Side-chain substitutions in a minibinder against N-acyl homoserine lactonase

Target, an N-acyl homoserine lactonase from Pseudomonadota: MKTGQYLLVAMLALPAIGAAQAADTELWRLDCGSIKISDLSAFSDTLRYQGEERTLTDSCYLIRHDASYMLWDAGLPAALLGASQVGGGMKPSLATTIKDQLSRIGVAPEKIETIGISHNHFDHVGQATDFPQARLLIGKADLDGFRAEPPAFAVDPSLVSPWIDGKAPVEAVEGDKDVFGDGSVVMLSTPGHTHGSHSLLVRLASKGSVLLSGDTVHFEEQFDNNGVPPFNADRAQSLASMDRIQDMAKALNATLVVQHDANDIAKLPAFPASAN

Starting design, a 93-residue minibinder: MRRRAFRAPDGRTVILLYESDDDDDVTNILLLLFLFFQPARYVGMDPRYLREAFEKDAPDYFSPEDDYYDDDDDAYYLTVRSKSGRRYLIIIR

Backbone model:
């Protein structure tokens, strides 16, 4: 009779692997002004759009990432509130402020911990000083551009004086930046319109990825016409950056939102509704 | 004397000189200047039309006063007066 030996197998208690919780991310489109263009050919270095009238939206965005709030762009200056008397083929207007829109959804201005800026032009930083406690994220070349003598066209350093005077926290962004460290909100380097221009990728649980263009393009036709506004800092960079955000949007199945295009911003819920 | 400046798309330097600090006036003048120079890259802008732009586009806010072109400086000078009576000197060179 062969006696069988039973090997005692020690059962190792494996730790329970809990599901990782994705950050709770929410996106609002804000009304940060508009610019009526009487002749859209001003936006083409290939002389397209002759005599075409267009109203460009000046949109900015509120992002909630868990308990933190971030702005993307800061719109037209509050001095334009009501009616614009400045003209010459472009007519800016501002119907409401970022602060007033935040009040309508119960967000105190002091809750804004971060302002991401697509680029240093006056129509993207105009209300930044309403949030002087916020950390400013801006492309390094565009931060440096506030200190240039003289500044480039459309750059007014007084609109961001707390950050350039060292009274508020600023981060110069080189290349791409994962804003929260979890891939939910990513600044994408898209130079050309300005040397430090960025776009923003936002990953939402239900809507999926949203890509906010900044001024990589101003309206959808610019993707098709190989045309760049004559006032852009670099034509070759602009075309390369257009290709990048188009290809990324396709690869991610993202909703691409051209921030100045009224048809594109309509892809997001009208304020006060959010995307999630 | 306070000073703001920017590089226009056609390579000119635009300078705003003023004595009193009024953020609304300076902001509005800079916005008008940005919009005036926005198409300038390919054809240039005759700076003398800037006077007309103030008369046409901002008559309730700014009144253009003296203007002249200095051949030695190759520069255009325009003074505007705000509704409150403040004066702002614009130099385009």
């Amino acid at each position: 009779m062969k006696t069988g030996q039973y090997l005692l197998v020690a059962m190792l208690a494996l730790p329970a692997i809990g599901a990782a919780q994705a950050a709770d991310t929410e996106l609002w489109r804000l009304d940060c002004g508009s610019i009526k263009i009487s002749d859209l050919s001003a936006f083409s270095d290939t002389l397209r759009y002759q005599g075409e009238e267009r109203t460009l939206t000046d949109s900015c965005y509120l992002i909630r990432h868990d308990a933190s709030y971030m702005l993307w762009d800061a719109g037209l200056p509050a001095a334009l509130l009501g009616a614009s008397q400045v003209g010459g083929g472009m007519k800016p207007s501002l119907a409401t402020t970022i602060k007033d829109q935040l009040s309508r959804i119960g967000v105190a201005p002091e809750k804004i911990e971060t302002i991401g800026i697509s680029h240093n032009h006056f129509d993207h930083v105009g209300q930044a000083t309403d949030f002087p406690q916020a950390r400013l994220l801006i492309g390094k070349a565009d931060l440096d551009g506030f200190r240039a003598e003289p500044p480039a066209f459309a750059v007014d350093p007084s609109l961001v004086s707390p950050w350039i005077d060292g009274k508020a926290p600023v981060e110069a962004v080189e290349g791409d930046k994962d804003v929260f460290g979890d891939g939910s909100v990513v600044m994408l380097s898209t130079p050309g319109h300005t040397h430090g221009s960025h776009s923003l990728l936002v990953r939402l649980a239900s809507k999926g990825s949203v890509l906010l263009s900044g001024d990589t393009v101003h309206f959808e036709e610019q993707f098709d016409n190989n045309g760049v506004p004559p006032f852009n800092a670099d034509r070759a960079q602009s075309l390369a950056s257009m290709d990048r955000i188009q290809d990324m949007a396709k690869a991610l199945n993202a909703t691409l939102v051209v921030q100045h295009d009224a048809n594109d911003i309509a892809k997001l819920p009208a304020f006060p509704a959010s995307a999630n | 004397m306070r000073r703001r400046a920017f590089r226009a798309p056609d390579g000119r330097t635009v300078i705003l000189l003023y004595e009193s600090d009024d953020d609304d006036d300076v902001t509005n003048i800079l916005l008008l200047l940005f919009l005036f120079f926005q198409p300038a890259r390919y054809v240039g802008m005759d700076p003398r039309y800037l006077r007309e732009a103030f008369e046409k586009d901002a008559p309730d806010y700014f009144s253009p006063e003296d203007d002249y072109y200095d051949d030695d400086d190759d520069a255009y000078y325009l003074t505007v007066r705000s509704k409150s009576g403040r004066r702002y000197l614009i130099i385009i060179r």

The target site consisted mostly of loops bearing nonpolar side chains. In the starting model, the binder's first helix lay across them: Leu31 met target Leu80 and Phe122, Phe34 met target Phe122, Phe153 and Ala154, and Leu35 met target Val86, Met90 and Pro92. Further along, binder Gln38 sat against target Met90, Phe153 and Phe231. On the binder's first strand, Arg7 paired its backbone with target Pro151 and Phe153, while Arg4 formed a salt bridge with target Asp156.

All structures and binding changes here came from a structure prediction model's assessment of each interface, not from measurement. Each variant was built on and compared with the template, the best design up to that point.

1. The first variant changed binder phenylalanine 34 to isoleucine, phenylalanine 37 to tryptophan and glutamine 38 to tryptophan. Computed binding went down, and the starting design remained the template. The variant could not be placed reliably on the target, so its contacts were unknown. Phe34 and Gln38 had both rested on target Phe153, which Phe37 only grazed. Reshaping so much of this helix face may have spoiled the fit, but no single substitution could be blamed.

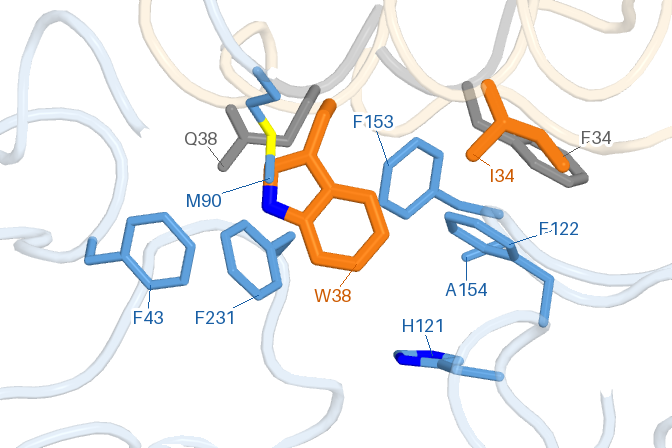
Glutamine 38 to tryptophan and phenylalanine 34 to isoleucine, with old side chains gray, new ones orange, and target residues including Phe122, Phe153 and Phe231 blue. Throughout, dashed lines are the polar contacts of just the one model drawn; some don't hold up in repeat predictions, and the text doesn't count them.

2. Changing alanine 5 to glutamate, proline 9 to aspartate and leucine 31 to histidine was predicted to be strongly deleterious, and the variant was dropped. Again no dependable model of the complex emerged. In the template, Pro9 lay against target Phe153, and Leu31 against target Leu80 and Phe122. Burying polar or charged groups on such surfaces costs them their water without supplying a partner, a plausible but untested cause here.

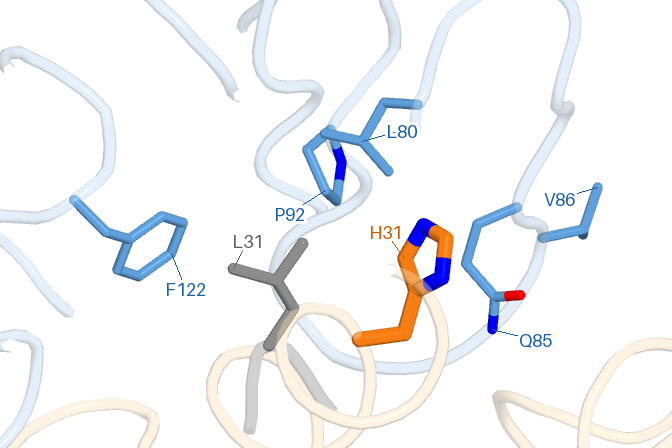
Leucine 31 to histidine, with target Leu80, Val86, Pro92 and Phe122.

3. This variant combined asparagine 28 to valine, leucine 31 to asparagine and arginine 41 to methionine. The set was predicted to be neutral and was not kept. Asn31 held on to target Phe122 and exchanged Leu80 for Pro77, while Met41 lost a hydrogen bond to the backbone of target Pro230. Binder Val28 and Asp24 gained packing against target Ala79. Gains may have offset losses, and a polar residue at 31 was tolerated in this company.

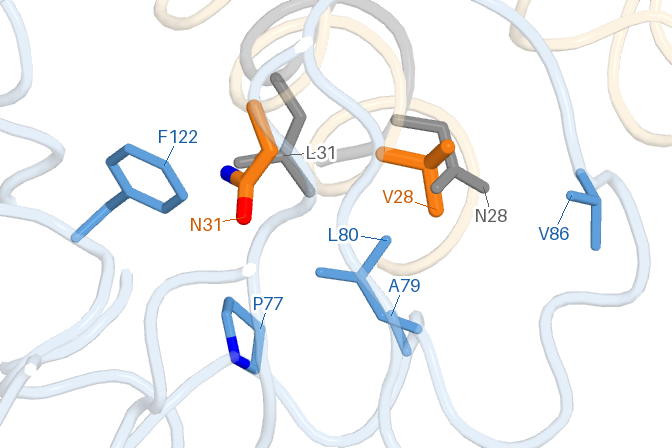
Leucine 31 to asparagine and asparagine 28 to valine, near target Pro77, Ala79, Leu80 and Phe122.

4. With leucine 30 to methionine and glutamine 38 to methionine, the modelled interaction got stronger, and this variant became the template. Met38 kept the glutamine's contacts with target Met90, Phe153 and Phe231 and also reached Phe43. Methionine is about as slender and flexible as glutamine but has no amide to desolvate, which probably suited this aromatic pocket. Residue 30 only brushed target Asp156 before and after, so the contacts pointed to position 38, although it was not tested alone.

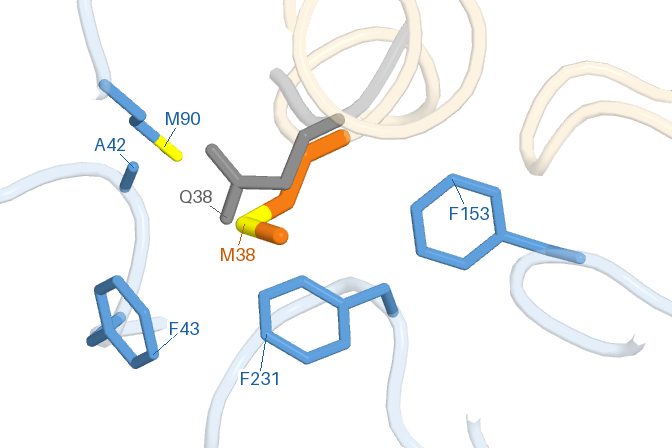
Glutamine 38 to methionine among target Phe43, Met90, Phe153 and Phe231.

5. Arginine 4 to tyrosine was paired with leucine 32 to tyrosine. Computed binding fell sharply, and the template stood. Tyr4 gave up the salt bridge to target Asp156 and the hydrogen bond to Ser158, and binder Phe34 lost contact with target Phe153. Tyr4 and Tyr32 did hydrogen-bond to the target backbone, at Val155 and Val86 respectively. These new bonds apparently failed to repay the cost of accommodating the rings.

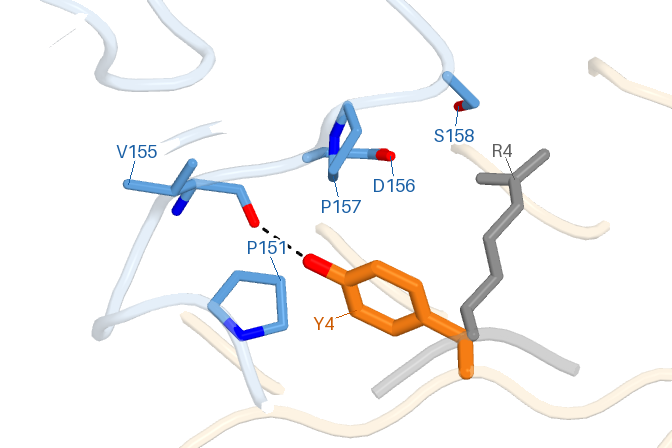
Arginine 4 to tyrosine beside target Pro151, Val155, Asp156 and Ser158.

6. Substituting asparagine 28 to aspartate and methionine 38 to glutamate was predicted to destabilize the complex, so neither was retained. Glu38 still touched target Met90 and Phe153 but no longer Phe43 or Phe231. Near position 28, binder Asp24 and Thr27 came away from target Ala79. A carboxylate in a nonpolar pocket was the likeliest problem, though Asp28 may have contributed.

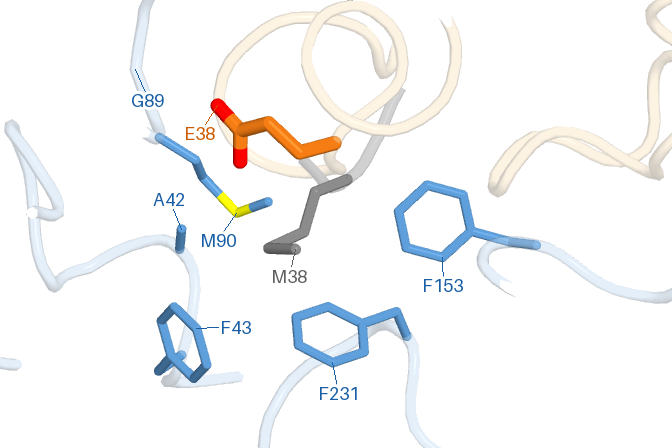
Methionine 38 to glutamate, with target Phe43, Met90, Phe153 and Phe231.

7. Next came arginine 3 to tyrosine, phenylalanine 34 to tyrosine and tyrosine 42 to leucine. Computed binding hardly moved, leaving the template in place. Tyr34 lost target Phe153 but added a hydrogen bond to the backbone of Val155. Leu42 traded target Asp45 for Ala42, and Tyr3 merely skimmed target Glu149. The exchanges seemed to be roughly even.

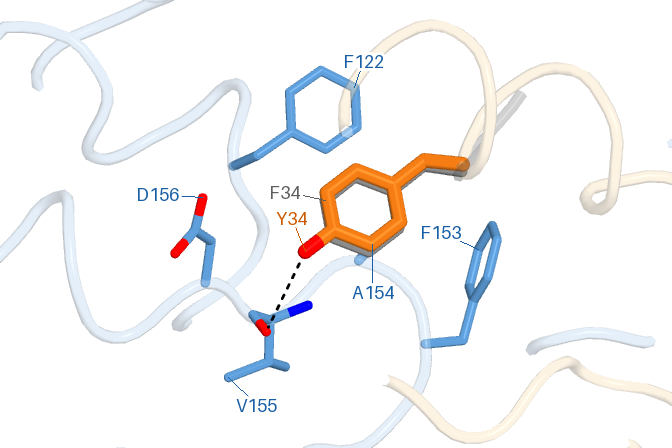
Phenylalanine 34 to tyrosine near target Phe122, Phe153, Val155 and Asp156.

8. Phenylalanine 34 to glutamine, together with tyrosine 42 to arginine, was predicted to be neutral and was not carried forward. Gln34 stayed against target Phe122 and Ala154 and hydrogen-bonded to the Ala154 backbone, while losing Phe153 and Asp156. Arg42 kept target Pro230 but formed no salt bridge with Asp45. Position 34 apparently did not require a ring, perhaps because the adjacent target backbone offered polar partners.

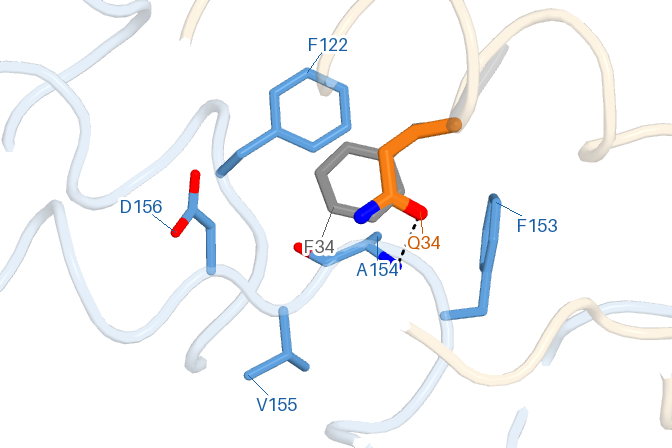
Phenylalanine 34 to glutamine near target Phe122, Phe153 and Ala154.

9. On the first strand, arginine 4 to lysine was combined with phenylalanine 6 to isoleucine. The modelled interaction got much weaker, and both were discarded. Lys4 preserved the salt bridge to target Asp156 and the hydrogen bond to Ser158. Ile6, however, made only glancing contacts where Phe6 had rested on target Phe153, and binder Leu31, Phe34 and Leu35 each lost some packing. The missing aromatic contact was the more likely cause, although the pair was never separated.

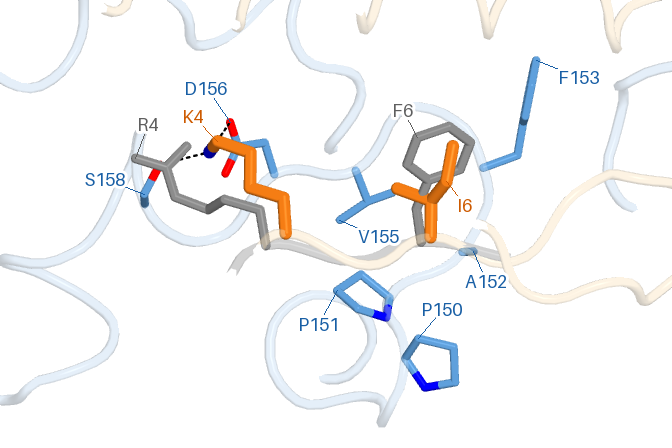
Phenylalanine 6 to isoleucine and arginine 4 to lysine, with target Pro151, Phe153, Asp156 and Ser158.

10. Arginine 4 to glutamine and methionine 38 to tryptophan were together predicted to be deleterious, and the template was unchanged. Gln4 lost the polar links to target Asp156 and Ser158. Trp38 reached the same target residues as methionine had, while binder Tyr42 left target Asp45. Either the lost links or an awkward fit of the rigid indole could have been responsible; the contacts did not settle which.

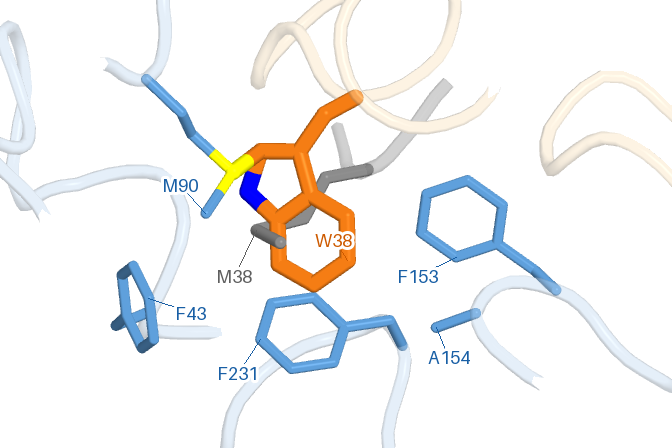
Methionine 38 to tryptophan among target Phe43, Met90, Phe153 and Phe231.

11. A variant carrying phenylalanine 37 to arginine and methionine 38 to phenylalanine lowered computed binding and was set aside. The binder sat differently: Arg37 lay against target Ala42 and Gly89, Phe38 had no consistent contact with the target, and binder Arg41 and Tyr42 lost their packing against target Pro230. Residue 38 had thus left its pocket, suggesting that hydrophobicity alone did not guarantee a fit.

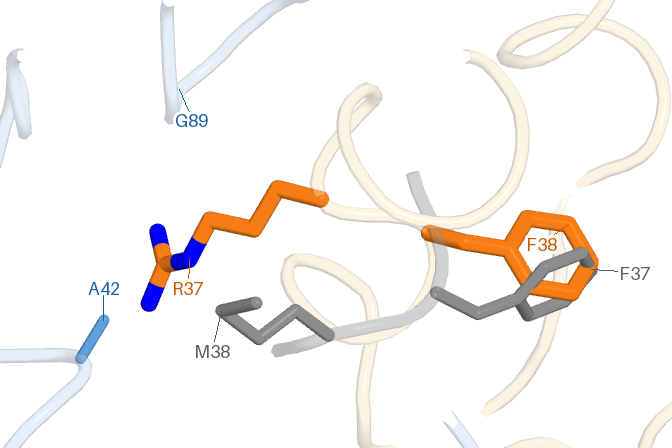
Methionine 38 to phenylalanine and phenylalanine 37 to arginine near target Ala42 and Gly89, with the old binder laid onto the new pose.

12. Alanine 5 to serine and leucine 31 to isoleucine were predicted to stabilize the complex, and both entered the template. Ile31 touched target Pro77, Leu80 and Phe122, just as leucine had. Ser5 remained at the fringe, lightly contacting target Pro150, Pro151 and now Val155. The contacts did not explain the gain. Isoleucine's different branching may have fitted the patch more closely, but serine could also have contributed.

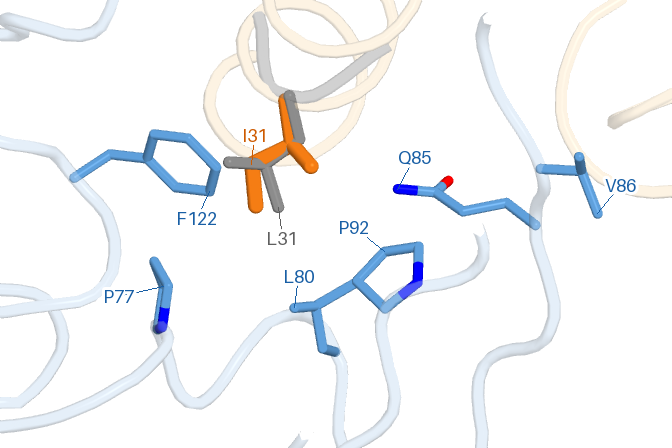
Leucine 31 to isoleucine, with target Pro77, Leu80, Pro92 and Phe122.

13. This variant changed methionine 30 to phenylalanine, leucine 35 to isoleucine and aspartate 57 to asparagine. The modelled interaction weakened, so the template stayed. Ile35 retained target Met90 and Pro92 but lost Gly87, and binder Arg4 lost its packing against target Ser158. Meanwhile Phe30 settled against target Asp156, and Asn57 hydrogen-bonded to the target backbone at Val86 and Gly88. Added contacts therefore did not ensure a better prediction, and the cause of the decline remained unclear.

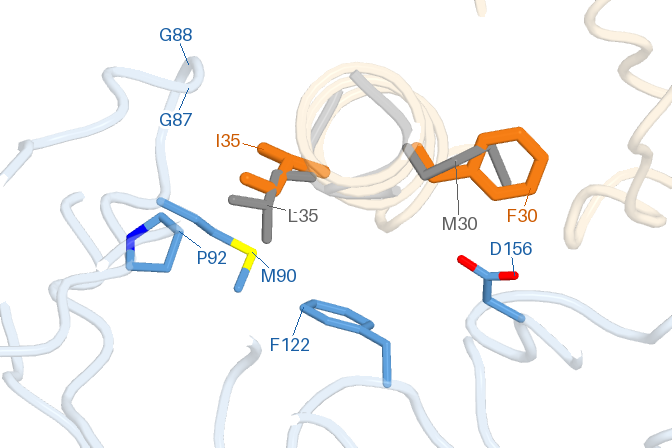
Leucine 35 to isoleucine and methionine 30 to phenylalanine, with target Gly87, Met90, Pro92 and Asp156.

14. Arginine 4 to glutamine, arginine 7 to tyrosine and leucine 32 to phenylalanine left computed binding about level and were not adopted. Tyr7 kept the backbone hydrogen bonds to target Pro151 and Phe153, which need no particular side chain. Phe32 stayed on target Val86. Gln4 bonded to target Ser158 without a salt bridge to Asp156, so that bridge appeared dispensable here. In hindsight, this cast more suspicion on Trp38 in variant 10 and suggested that variant 5 suffered from more than a lost charge.

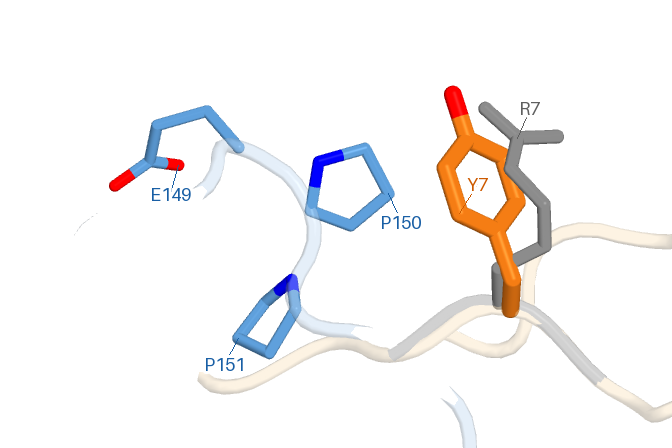
Arginine 7 to tyrosine beside target Glu149, Pro150 and Pro151.

15. Methionine 38 to arginine, with glutamate 55 to aspartate, was predicted to destabilize the complex greatly, and the variant was rejected. Arg38 lay against target Met90, Phe153 and Phe231 but lost Phe43. Residue 55 made no lasting target contact in either form, which implicated position 38. Taken with variant 6, this suggested that the pocket disfavored charge of either sign.

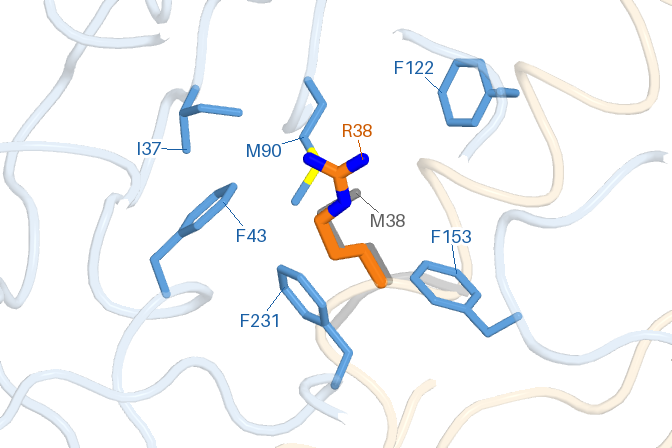
Methionine 38 to arginine among target Phe43, Met90, Phe153 and Phe231.

16. Phenylalanine 37 to methionine, proline 39 to glutamate and arginine 41 to tyrosine came together. Computed binding went up, making this the template. Where Pro39 had only grazed target Met90, Glu39 hydrogen-bonded to the backbone of target Gly89. Binder Asp57 moved from target Val86 to Gly87 and Gly88, pairing backbones with Gly87. Neither Met37 nor Tyr41 engaged the target consistently, and the hydrogen bond to target Pro230 was lost. Removing a helical proline may have helped the binder settle against the glycine-rich loop, but the credit belonged to the set.

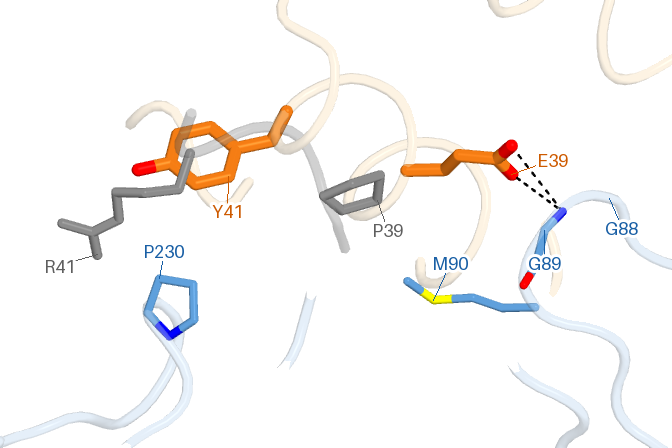
Proline 39 to glutamate and arginine 41 to tyrosine, with target Gly88, Gly89, Met90 and Pro230.

17. Changing asparagine 28 to isoleucine and arginine 87 to glutamate was predicted to be neutral, and the template was retained. Ile28 still rested on target Ala79 but lacked asparagine's hydrogen bond to that backbone. Binder residue 87 stayed outside the interface. Nonpolar packing may have compensated for the bond, or the bond may have been worth little.

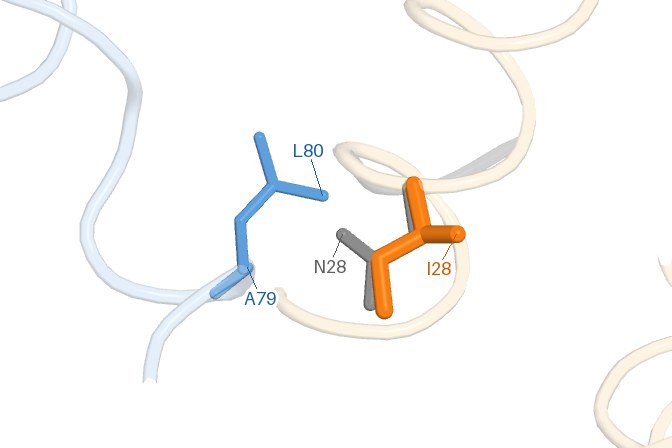
Asparagine 28 to isoleucine beside target Ala79 and Leu80.

The best design overall was variant 16: MRRRSFRAPDGRTVILLYESDDDDDVTNIMILLFLFMMEAYYVGMDPRYLREAFEKDAPDYFSPEDDYYDDDDDAYYLTVRSKSGRRYLIIIR

It carried Ser5, Met30, Ile31, Met37, Met38, Glu39 and Tyr41, accumulated from variants 4, 12 and 16. Its predicted binding was far better than that of the starting design, and its interface was modelled with confidence.

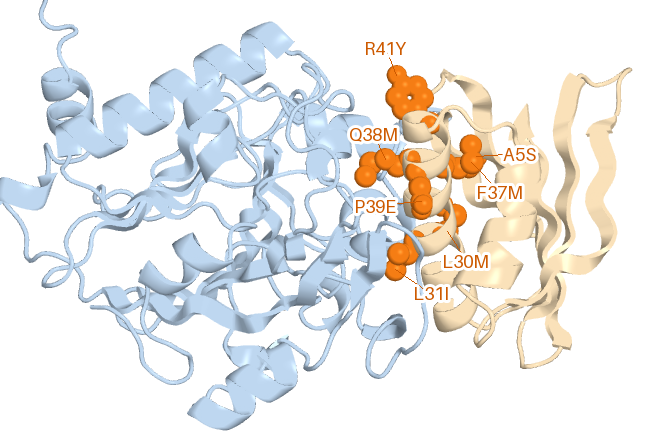
The final complex, with the target pale blue, the binder pale orange, and side chains that differ from the start as orange spheres.

Against this target, the predictions favored a largely nonpolar helix face. At binder position 38 they preferred methionine, flexible and uncharged, in the pocket of target Phe43, Met90, Phe153 and Phe231. Binder Ile31 and Leu35 supplied aliphatic packing around target Leu80, Pro92 and Phe122. Phe34 spanned target Phe122 and Phe153, although variants with a hydrogen-bonding tyrosine or glutamine there did about as well.

Beside that helix, the predictions favored an aromatic residue at binder position 6 against target Phe153, backbone pairing at position 7, and hydrogen bonds from binder Glu39 and Asp57 to the target's glycine-rich loop. The side chains at binder positions 7, 28 and 42 were more open to change. The clearest things to avoid were a charge or a large ring at 38 and loss of the ring at 6. The tyrosine pair at 4 and 32 and the combination of Glu5, Asp9 and His31 were also strongly disfavored. Because every variant changed more than one residue, each preference at a single position remained an inference.